Q: How can an antibody cover a mostly helical surface where greasy side chains sit among charged ones, without stranding polar groups away from water? The target is a helix-turn-helix domain-containing protein from Arachidicoccus sp. B3-10.

Target: MTKETTNEEFISQKQIADILHYSVQTVIKKRKLGLINSRQFCPRGRVFIDRKKFFEEDMPRLISLANKDKL

Starting Fv: VH: EVQLVESGPALVKPTQTLTLTCSFSGFSLSASGLQVSWIRQPPGKALEWLALIIMFTDFDYITYSSSLKTRLTISKDTSKSQVVLTMTNMDPVDTATYYCARGQSTKGDPDIVIDLWGRGTLVTVSS VL: QPVLTQPPSASGTPGQRVTISCSGSSSILRDYAVSWYQQVPGTAPKLLIYGNNKRPSGVPDRFSGSKSATSASLAISGLQSEDEADYYCAALDASRGLAWVFGGGTKLTVL

In silico complex, binder last:
Amino acid sequence: MTKETTNEEFISQKQIADILHYSVQTVIKKRKLGLINSRQFCPRGRVFIDRKKFFEEDMPRLISLANKDKL
Amino acid sequence: EVQLVESGPALVKPTQTLTLTCSFSGFSLSASGLQVSWIRQPPGKALEWLALIIMFTDFDYITYSSSLKTRLTISKDTSKSQVVLTMTNMDPVDTATYYCARGQSTKGDPDIVIDLWGRGTLVTVSS
Amino acid sequence: QPVLTQPPSASGTPGQRVTISCSGSSSILRDYAVSWYQQVPGTAPKLLIYGNNKRPSGVPDRFSGSKSATSASLAISGLQSEDEADYYCAALDASRGLAWVFGGGTKLTVL
């Protein structure tokens, strides 16, 4: 029996781009502006984005800001 | 042509569990970040959202209508390219047309909309 | 429970301009975009307006939308008999874990 263990702790910048229909470069820009909570342990190292925090905090923020920019 | 097609029983007795499937044609569940909702409409009444799933290969993100969440389960069946909704303890007030619908952001725009609806399937709950 | 409120009915004659309102709390309408759906009787809804005021391909430019912090509006200019349908506003409420909110719908009659 194999219990599949998903990495439910993180979400990738590519997955975020796919959800929001952004390029990955746009997601990187928004992350660097502080609009996406992330951790990076060394310069140019791998970026870690908490999945739960993304859906609960970052995604609502990004959607709300996009709406305000339109009007 | 891209389509969503709902299938399931036309008649359900009170207390039974309803199982509905949403089948995709013209695209695949393997698309990353695909969003599907179930929405129902009692005859002559307004649209009511039931549940949402955003699908990835390594996880799914799921939300339910707060008033119905104890009765609803949404899942995917990747082997059949289907999204499945179950609703327990059916009652005559649950008689409605049930739609599956695709949520999508438009290109370059993070606003999520329902850009594709299935034709709907009428479910009647009666003795 | 968040609510989007629409008038239950509206009417106009061919060629007129008709508006359909959608009111709600500022916590929904300020923060999230409104989309509009047209439902011809006996058919599934279809997307009419997204992002408050944008039209998908294939929707005539006589349909337009607008939004403020507490209200959204769908306008139909040059009203035609085929515009007779039910119209729903909707928003995706991200503050409660992504939940769709629909208005109660407006039945448009073309005289």

A: It must combine nonpolar packing with well-placed hydrogen bonds. All structures and binding effects here come from computation, not measurement. Numbering is sequential along each chain; residues without a heavy-chain or light-chain label are the target's. Each mutant builds on, and is compared with, the best design so far.

Q: Heavy-chain Phe59 packs against Ile11, Arg51 and Phe55; heavy-chain Gly108 hydrogen-bonds to His21, backbone to backbone. With heavy-chain Phe59Tyr + Gly108Ser, should we expect improvement?

A: No, expect a steep decline. No reliable pose emerges, so neither swap can be singled out.

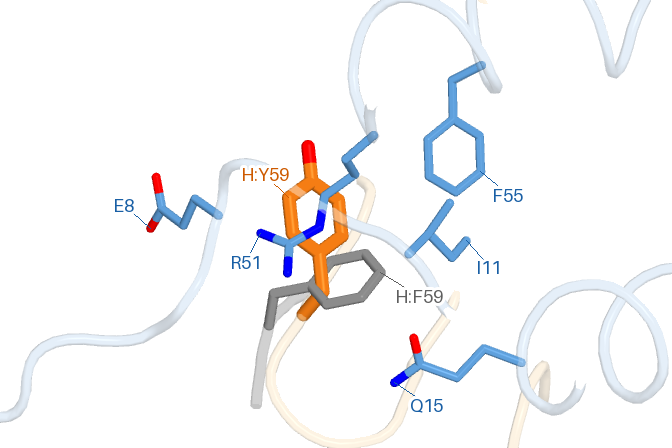
Heavy-chain Phe59Tyr overlaid on the earlier pose near Ile11, Arg51 and Phe55, with old side chain gray, new orange and target blue. Dashes in these pictures mark polar contacts in a single prediction; the text follows the consensus of the predictions, so the two can differ.

Q: Heavy-chain Tyr61 rests on Phe55, and light-chain Arg30's backbone bonds to Asn67. What would you anticipate from heavy-chain Tyr61Leu + light-chain Arg30Ser?

A: A large predicted decline. The pose is uncertain, though losing aromatic packing may contribute.

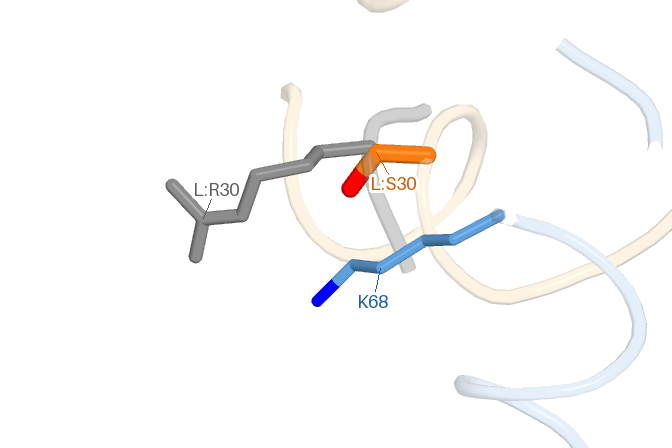
Light-chain Arg30Ser beside Lys68.

Q: Heavy-chain Ser105 bonds to Ile19's backbone and contacts Leu20 and His21. Heavy-chain Thr106 grazes His21, and light-chain Ala33 grazes Asn67. Is heavy-chain Ser105Asn + Thr106Gln + light-chain Ala33Thr a stronger binder?

A: No, it is predicted to be far weaker, with no dependable pose. Each swap adds bulk, suggesting crowding.

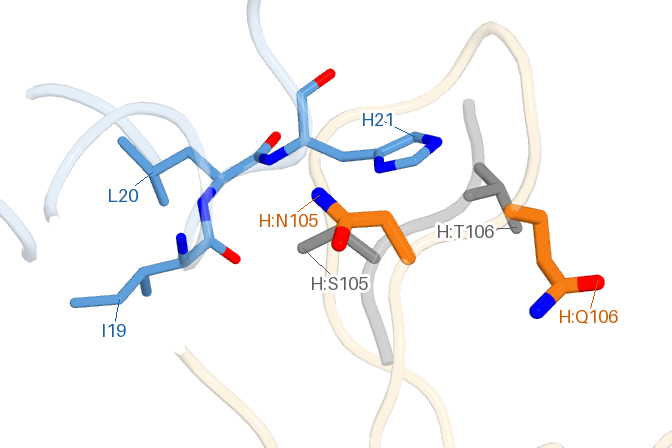
Heavy-chain Ser105Asn + Thr106Gln overlaid on the earlier pose near Ile19, Leu20 and His21.

Q: Light-chain Asp31 hydrogen-bonds to Ser64 and pairs with Lys68's charge. Should heavy-chain Thr106Asp + light-chain Asp31Asn improve things?

A: Yes, improvement is expected, and both carry forward. The asparagine keeps the Ser64 bond and packs there, while the aspartate skims Leu20 and His21. The Lys68 salt bridge and heavy-chain Ser105's bond to Ile19 disappear, so contacts hardly explain the gain.

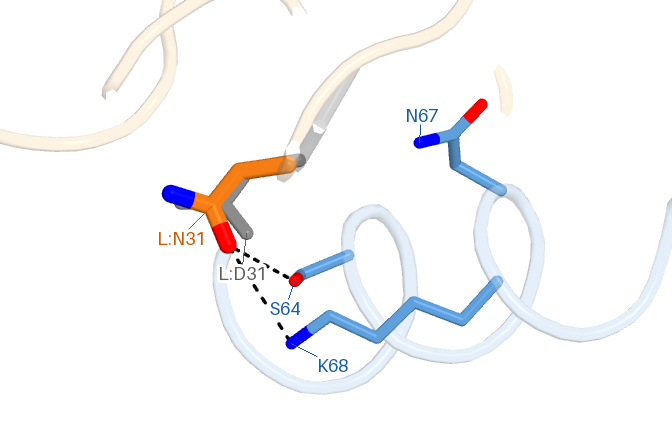
Light-chain Asp31Asn among Ser64, Asn67 and Lys68.

Q: Heavy-chain Ser105 now bonds to Leu20's backbone and His21; light-chain Leu29 brushes Asn67. What would heavy-chain Ser105Gly + light-chain Leu29Ile do?

A: Improve predicted binding, so both stay. The glycine only grazes His21 and the isoleucine makes no lasting contact, but heavy-chain Asp109 gains a backbone bond to His21. Glycine's flexibility may let CDR-H3 settle there.

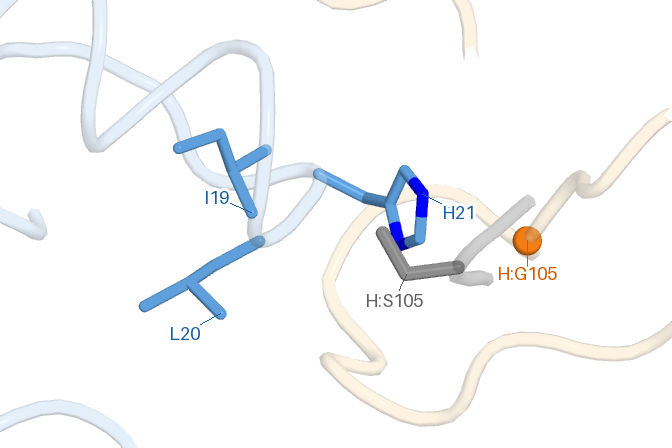
Heavy-chain Ser105Gly near Ile19, Leu20 and His21.

Q: Heavy-chain Gly33 skims Asp18, heavy-chain Asp58 bonds to Gln15, and light-chain Leu98 contacts Met59. Does heavy-chain Gly33Glu + Asp58Arg + light-chain Leu98Phe bind more strongly?

A: No, far more weakly in the prediction, which finds no trustworthy pose. Glutamate near Asp18 could be repelled, and both other swaps need extra room.

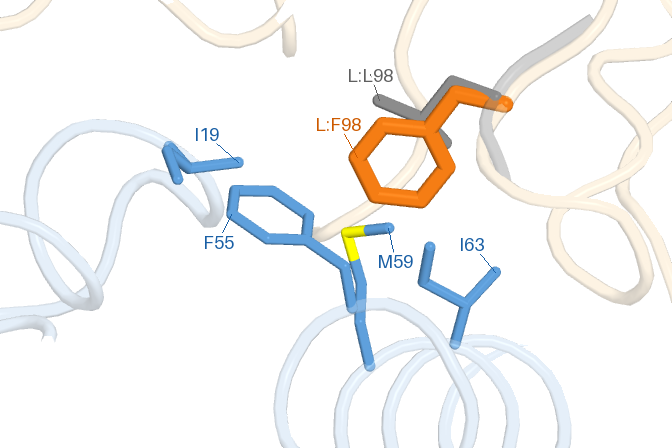
Light-chain Leu98Phe overlaid on the earlier pose near Phe55, Met59 and Ile63.

Q: Heavy-chain Phe56 covers Gln15 and Ile19, and heavy-chain Gly108 holds His21. Should we expect gains from heavy-chain Phe56Ile + Gly108Ser?

A: No, expect a sharp decline. Isoleucine keeps the same partners, but serine lets go of His21, as does heavy-chain Asp109, and heavy-chain Asp58 loses its Gln15 bond. The turn may need a backbone shape that favors glycine.

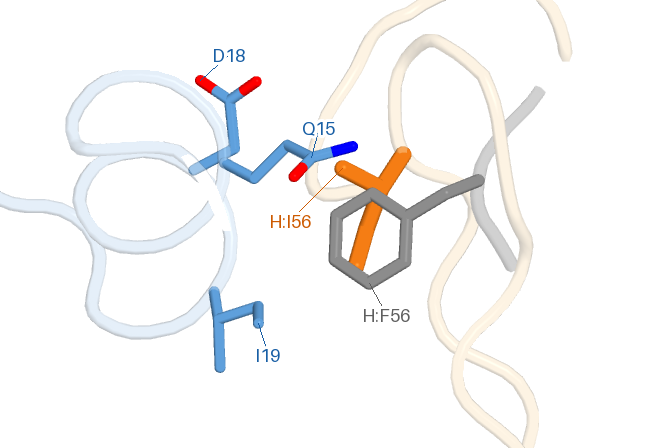
Heavy-chain Phe56Ile near Gln15, Asp18 and Ile19.

Q: Heavy-chain Lys107 grazes His21, and light-chain Arg30's backbone bonds to Asn67. What do you anticipate for heavy-chain Lys107Asn + light-chain Arg30His?

A: A large computed decline. Both contacts survive, while a backbone bond to His21 shifts from heavy-chain Asp109 to heavy-chain Gly105. That scarcely explains so large a drop.

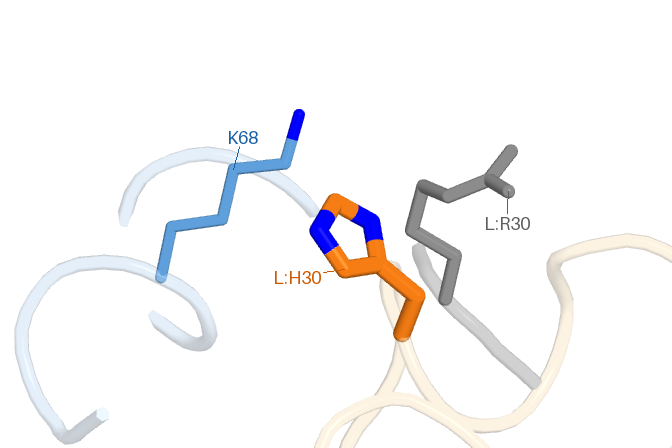
Light-chain Arg30His beside Lys68.

Q: Heavy-chain Asp111 forms a salt bridge with Lys70, and light-chain Leu98 lies against Met59. Is heavy-chain Asp111Val + light-chain Leu98Ile stronger?

A: No, it is modelled as much weaker. Isoleucine retains Met59, but valine merely brushes Lys70, and heavy-chain Asp109 loses its His21 bond. Valine offers this polar spot no bonding partner, which may be costly.

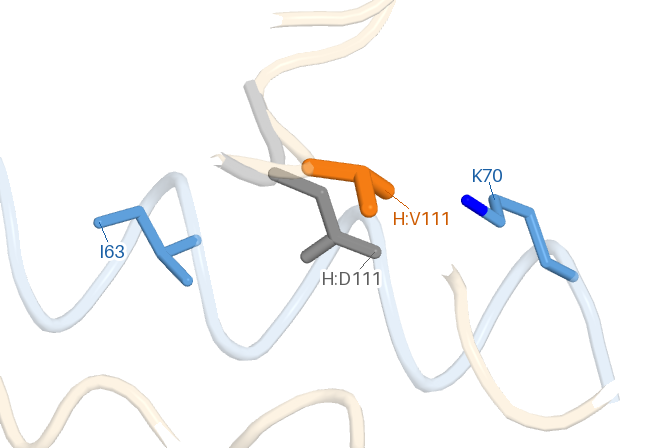
Heavy-chain Asp111Val near Ile63 and Lys70.

Q: Heavy-chain Gly103 has no stable target contact, heavy-chain Asp111 pairs with Lys70, and light-chain Asn52 grazes Asn67. Should heavy-chain Gly103Ala + Asp111Asn + light-chain Asn52Arg help?

A: Yes, improvement is expected, and all three are kept. The alanine stays off the target, the asparagine bonds to Asn67, and the arginine bonds to Lys70's backbone while lying along Lys70 and Leu71. These contacts may outweigh the lost salt bridge, though no swap is isolated.

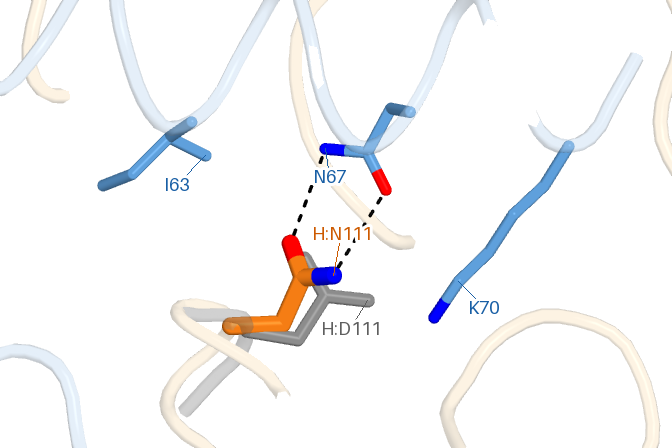
Heavy-chain Asp111Asn near Ile63, Asn67 and Lys70.

Q: Heavy-chain Met55 lacks lasting target contact; light-chain Arg52 holds Lys70 and Leu71. What would follow from heavy-chain Met55Ala + light-chain Arg52Asn?

A: A predicted decline. Neither new residue engages the target. Arginine's reach may be missed, or methionine may support CDR-H2 internally.

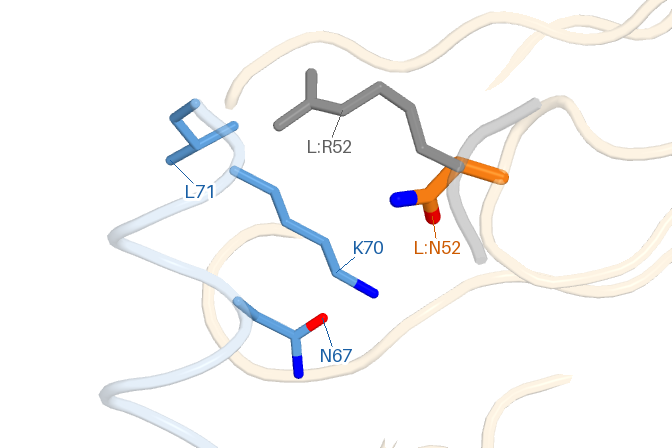
Light-chain Arg52Asn near Asn67, Lys70 and Leu71.

Q: Light-chain Leu92 sits off the target, while light-chain Leu98 now touches Phe55 and Met59. Is light-chain Arg52Asn + Leu92Phe + Leu98Pro stronger?

A: No, it is predicted to bind about as well, so nothing is adopted. Asparagine and phenylalanine make no lasting contact, and proline keeps Met59. The arginine's contacts appear dispensable in this combination.

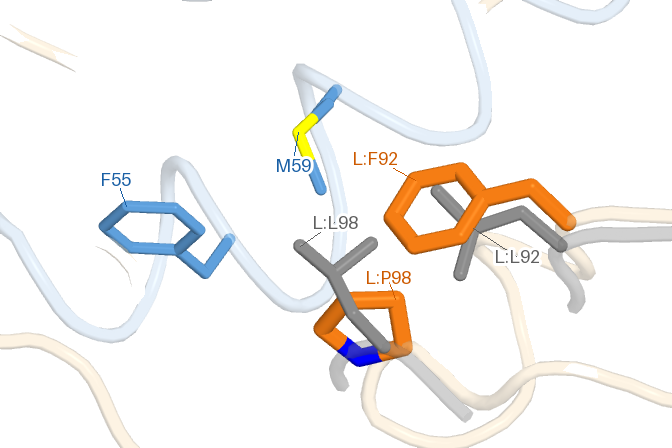
Light-chain Leu98Pro + Leu92Phe near Phe55 and Met59.

Q: With light-chain Arg52Asn + Leu98Pro alone, at those same contacts, should we expect improvement?

A: No, expect no meaningful change. Asparagine again misses the target, and proline just skims Phe55. Light-chain Leu92Phe therefore seems to matter little. The earlier decline may trace to heavy-chain Met55Ala, unless proline compensates here.

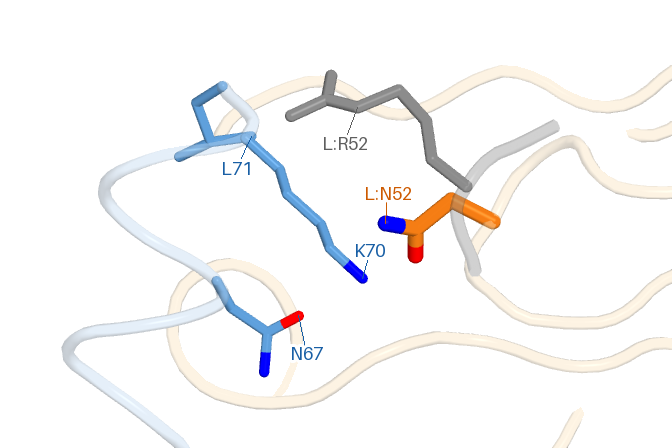
Light-chain Arg52Asn beside Asn67, Lys70 and Leu71.

Q: Light-chain Tyr32 packs against Ile63; light-chain Ser95 brushes Glu56 and Pro60. What would you anticipate from light-chain Tyr32Phe + Ser95Ile?

A: Essentially no predicted change, and neither is kept. Phenylalanine still covers Ile63 and isoleucine only grazes Pro60, suggesting that the ring matters more than its hydroxyl.

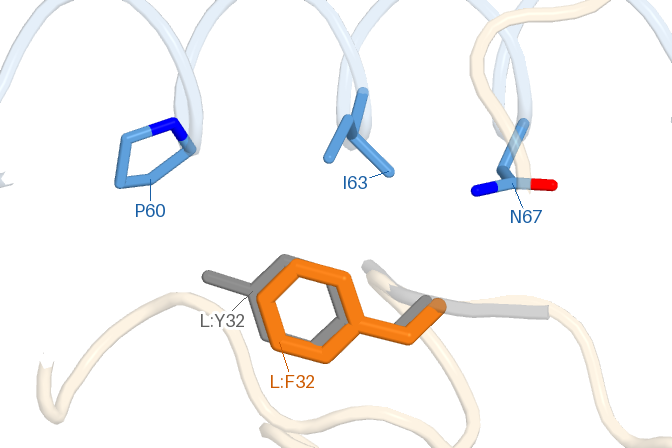
Light-chain Tyr32Phe near Pro60, Ile63 and Asn67.

Q: Light-chain Asn31 rests on Ser64 and bonds to Asn67 through its backbone; light-chain Ala33 skims Asn67. Is light-chain Asn31Met + Ala33Asn stronger?

A: No, it is computed to be weaker. Those contacts persist, but heavy-chain Asp109 loses its His21 bond. Perhaps the added bulk shifts the fit.

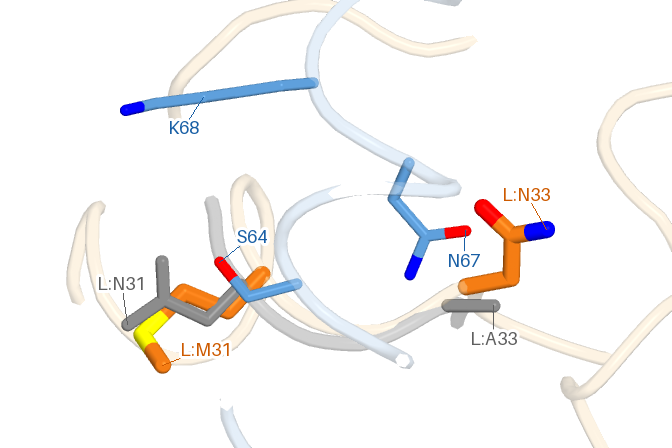
Light-chain Asn31Met + Ala33Asn near Ser64, Asn67 and Lys68.

Q: Heavy-chain Gly108 bonds to His21, and light-chain Tyr32 covers Ile63. Should heavy-chain Gly108Arg + light-chain Tyr32Gln improve the binder?

A: No, expect a decline. The arginine and heavy-chain Asp109 release His21, while glutamine only brushes Ile63 and Asn67. Both a disturbed turn and poorer nonpolar cover could contribute.

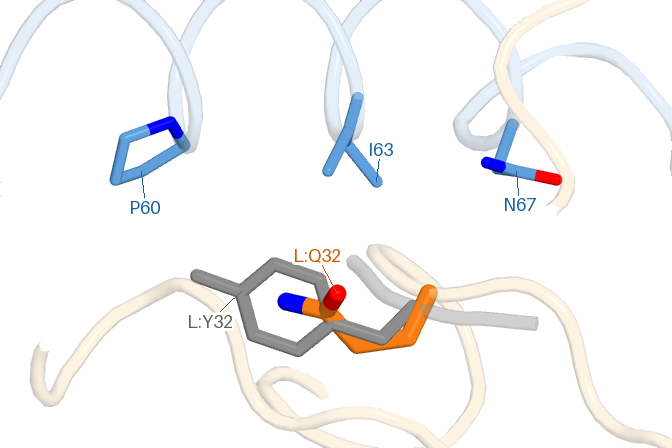
Light-chain Tyr32Gln near Pro60, Ile63 and Asn67.

Q: Heavy-chain Phe56 lies over Gln15 and Ile19, and light-chain Arg52 along Lys70 and Leu71. What would heavy-chain Phe56Trp + light-chain Arg52Gly bring?

A: A steep predicted decline. Tryptophan adds a bond to Asp18, but heavy-chain Ser32 loses its own, heavy-chain Asp109 loses its His21 bond, and glycine touches nothing steadily. The larger ring may displace a useful neighbor.

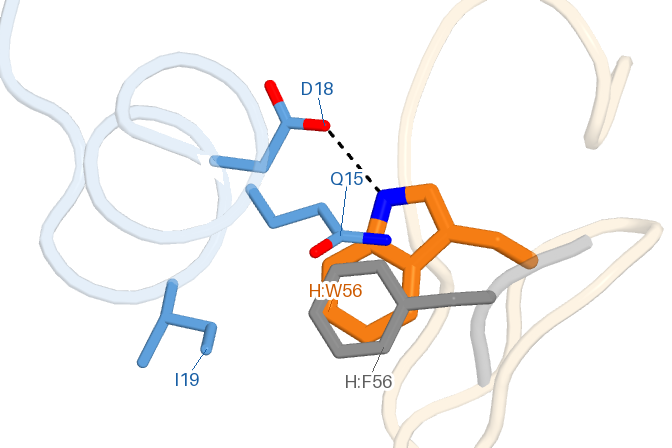
Heavy-chain Phe56Trp near Gln15, Asp18 and Ile19.

Q: Heavy-chain Tyr61 meets Phe55, and heavy-chain Gly108 meets His21. Does heavy-chain Tyr61Phe + Gly108Lys bind more strongly?

A: No, predicted binding is weaker. The ring still packs, but the lysine and heavy-chain Asp109 let go of His21. Replacing the glycine is the likelier cause, though it never changes alone.

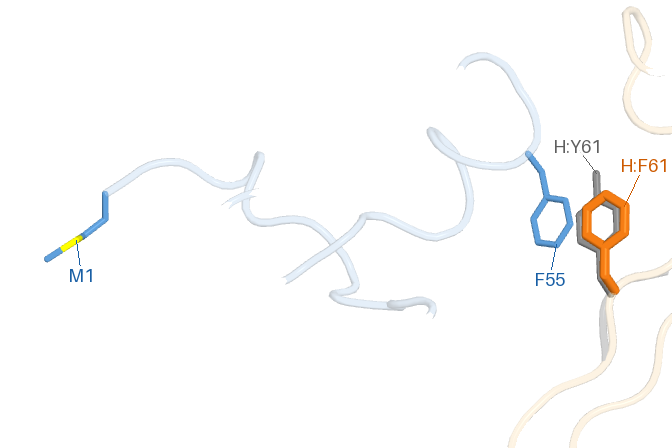
Heavy-chain Tyr61Phe near Met1 and Phe55.

Q: Which design comes out best?

A: The one with heavy-chain Gly103Ala + Ser105Gly + Thr106Asp + Asp111Asn and light-chain Leu29Ile + Asp31Asn + Asn52Arg. It is predicted to bind far better than the start, with a confidently modelled interface.

Best design: VH: EVQLVESGPALVKPTQTLTLTCSFSGFSLSASGLQVSWIRQPPGKALEWLALIIMFTDFDYITYSSSLKTRLTISKDTSKSQVVLTMTNMDPVDTATYYCARAQGDKGDPNIVIDLWGRGTLVTVSS VL: QPVLTQPPSASGTPGQRVTISCSGSSSIIRNYAVSWYQQVPGTAPKLLIYGRNKRPSGVPDRFSGSKSATSASLAISGLQSEDEADYYCAALDASRGLAWVFGGGTKLTVL

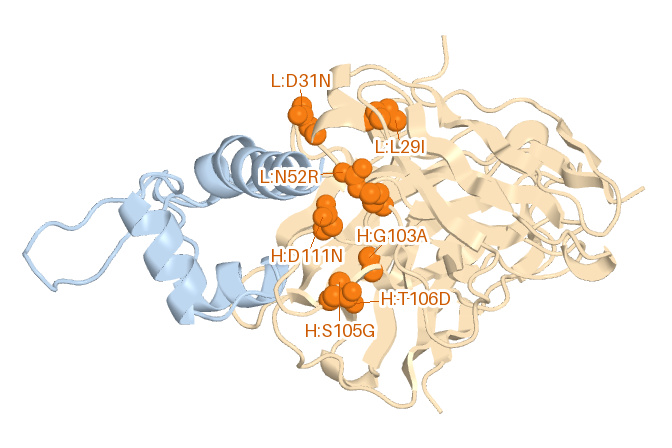
The final complex, target pale blue and binder pale orange, with changed side chains as orange spheres.

Q: What does this target want from a binder?

A: The predictions favor a CDR-H3 that grips His21 through its backbone, using heavy-chain Gly105, Gly108 and Asp109. That aspartate also pairs with Lys70, while heavy-chain Pro110 nestles against Leu20, Tyr22, Ile63 and Ala66.

They favor rings on the greasy patches: heavy-chain Phe56 on Ile19, heavy-chain Phe59 on Ile11, heavy-chain Tyr61 on Phe55, and tyrosine or phenylalanine at light-chain 32 on Ile63. Light-chain Leu98 covers Met59, though proline seems tolerated.

Small polar residues suit the polar spots: heavy-chain Ser32 at Asp18, heavy-chain Asp58 at Gln15, and heavy-chain Asn111 and light-chain Asn31 around Asn67. Light-chain Arg52 reaches Lys70 and Leu71 but may be optional.

The predictions disfavor replacing heavy-chain Gly108 or Phe56, replacing light-chain Arg30, enlarging light-chain Ala33, and putting valine at heavy-chain 111. These swaps always come with others, so each warning remains an inference.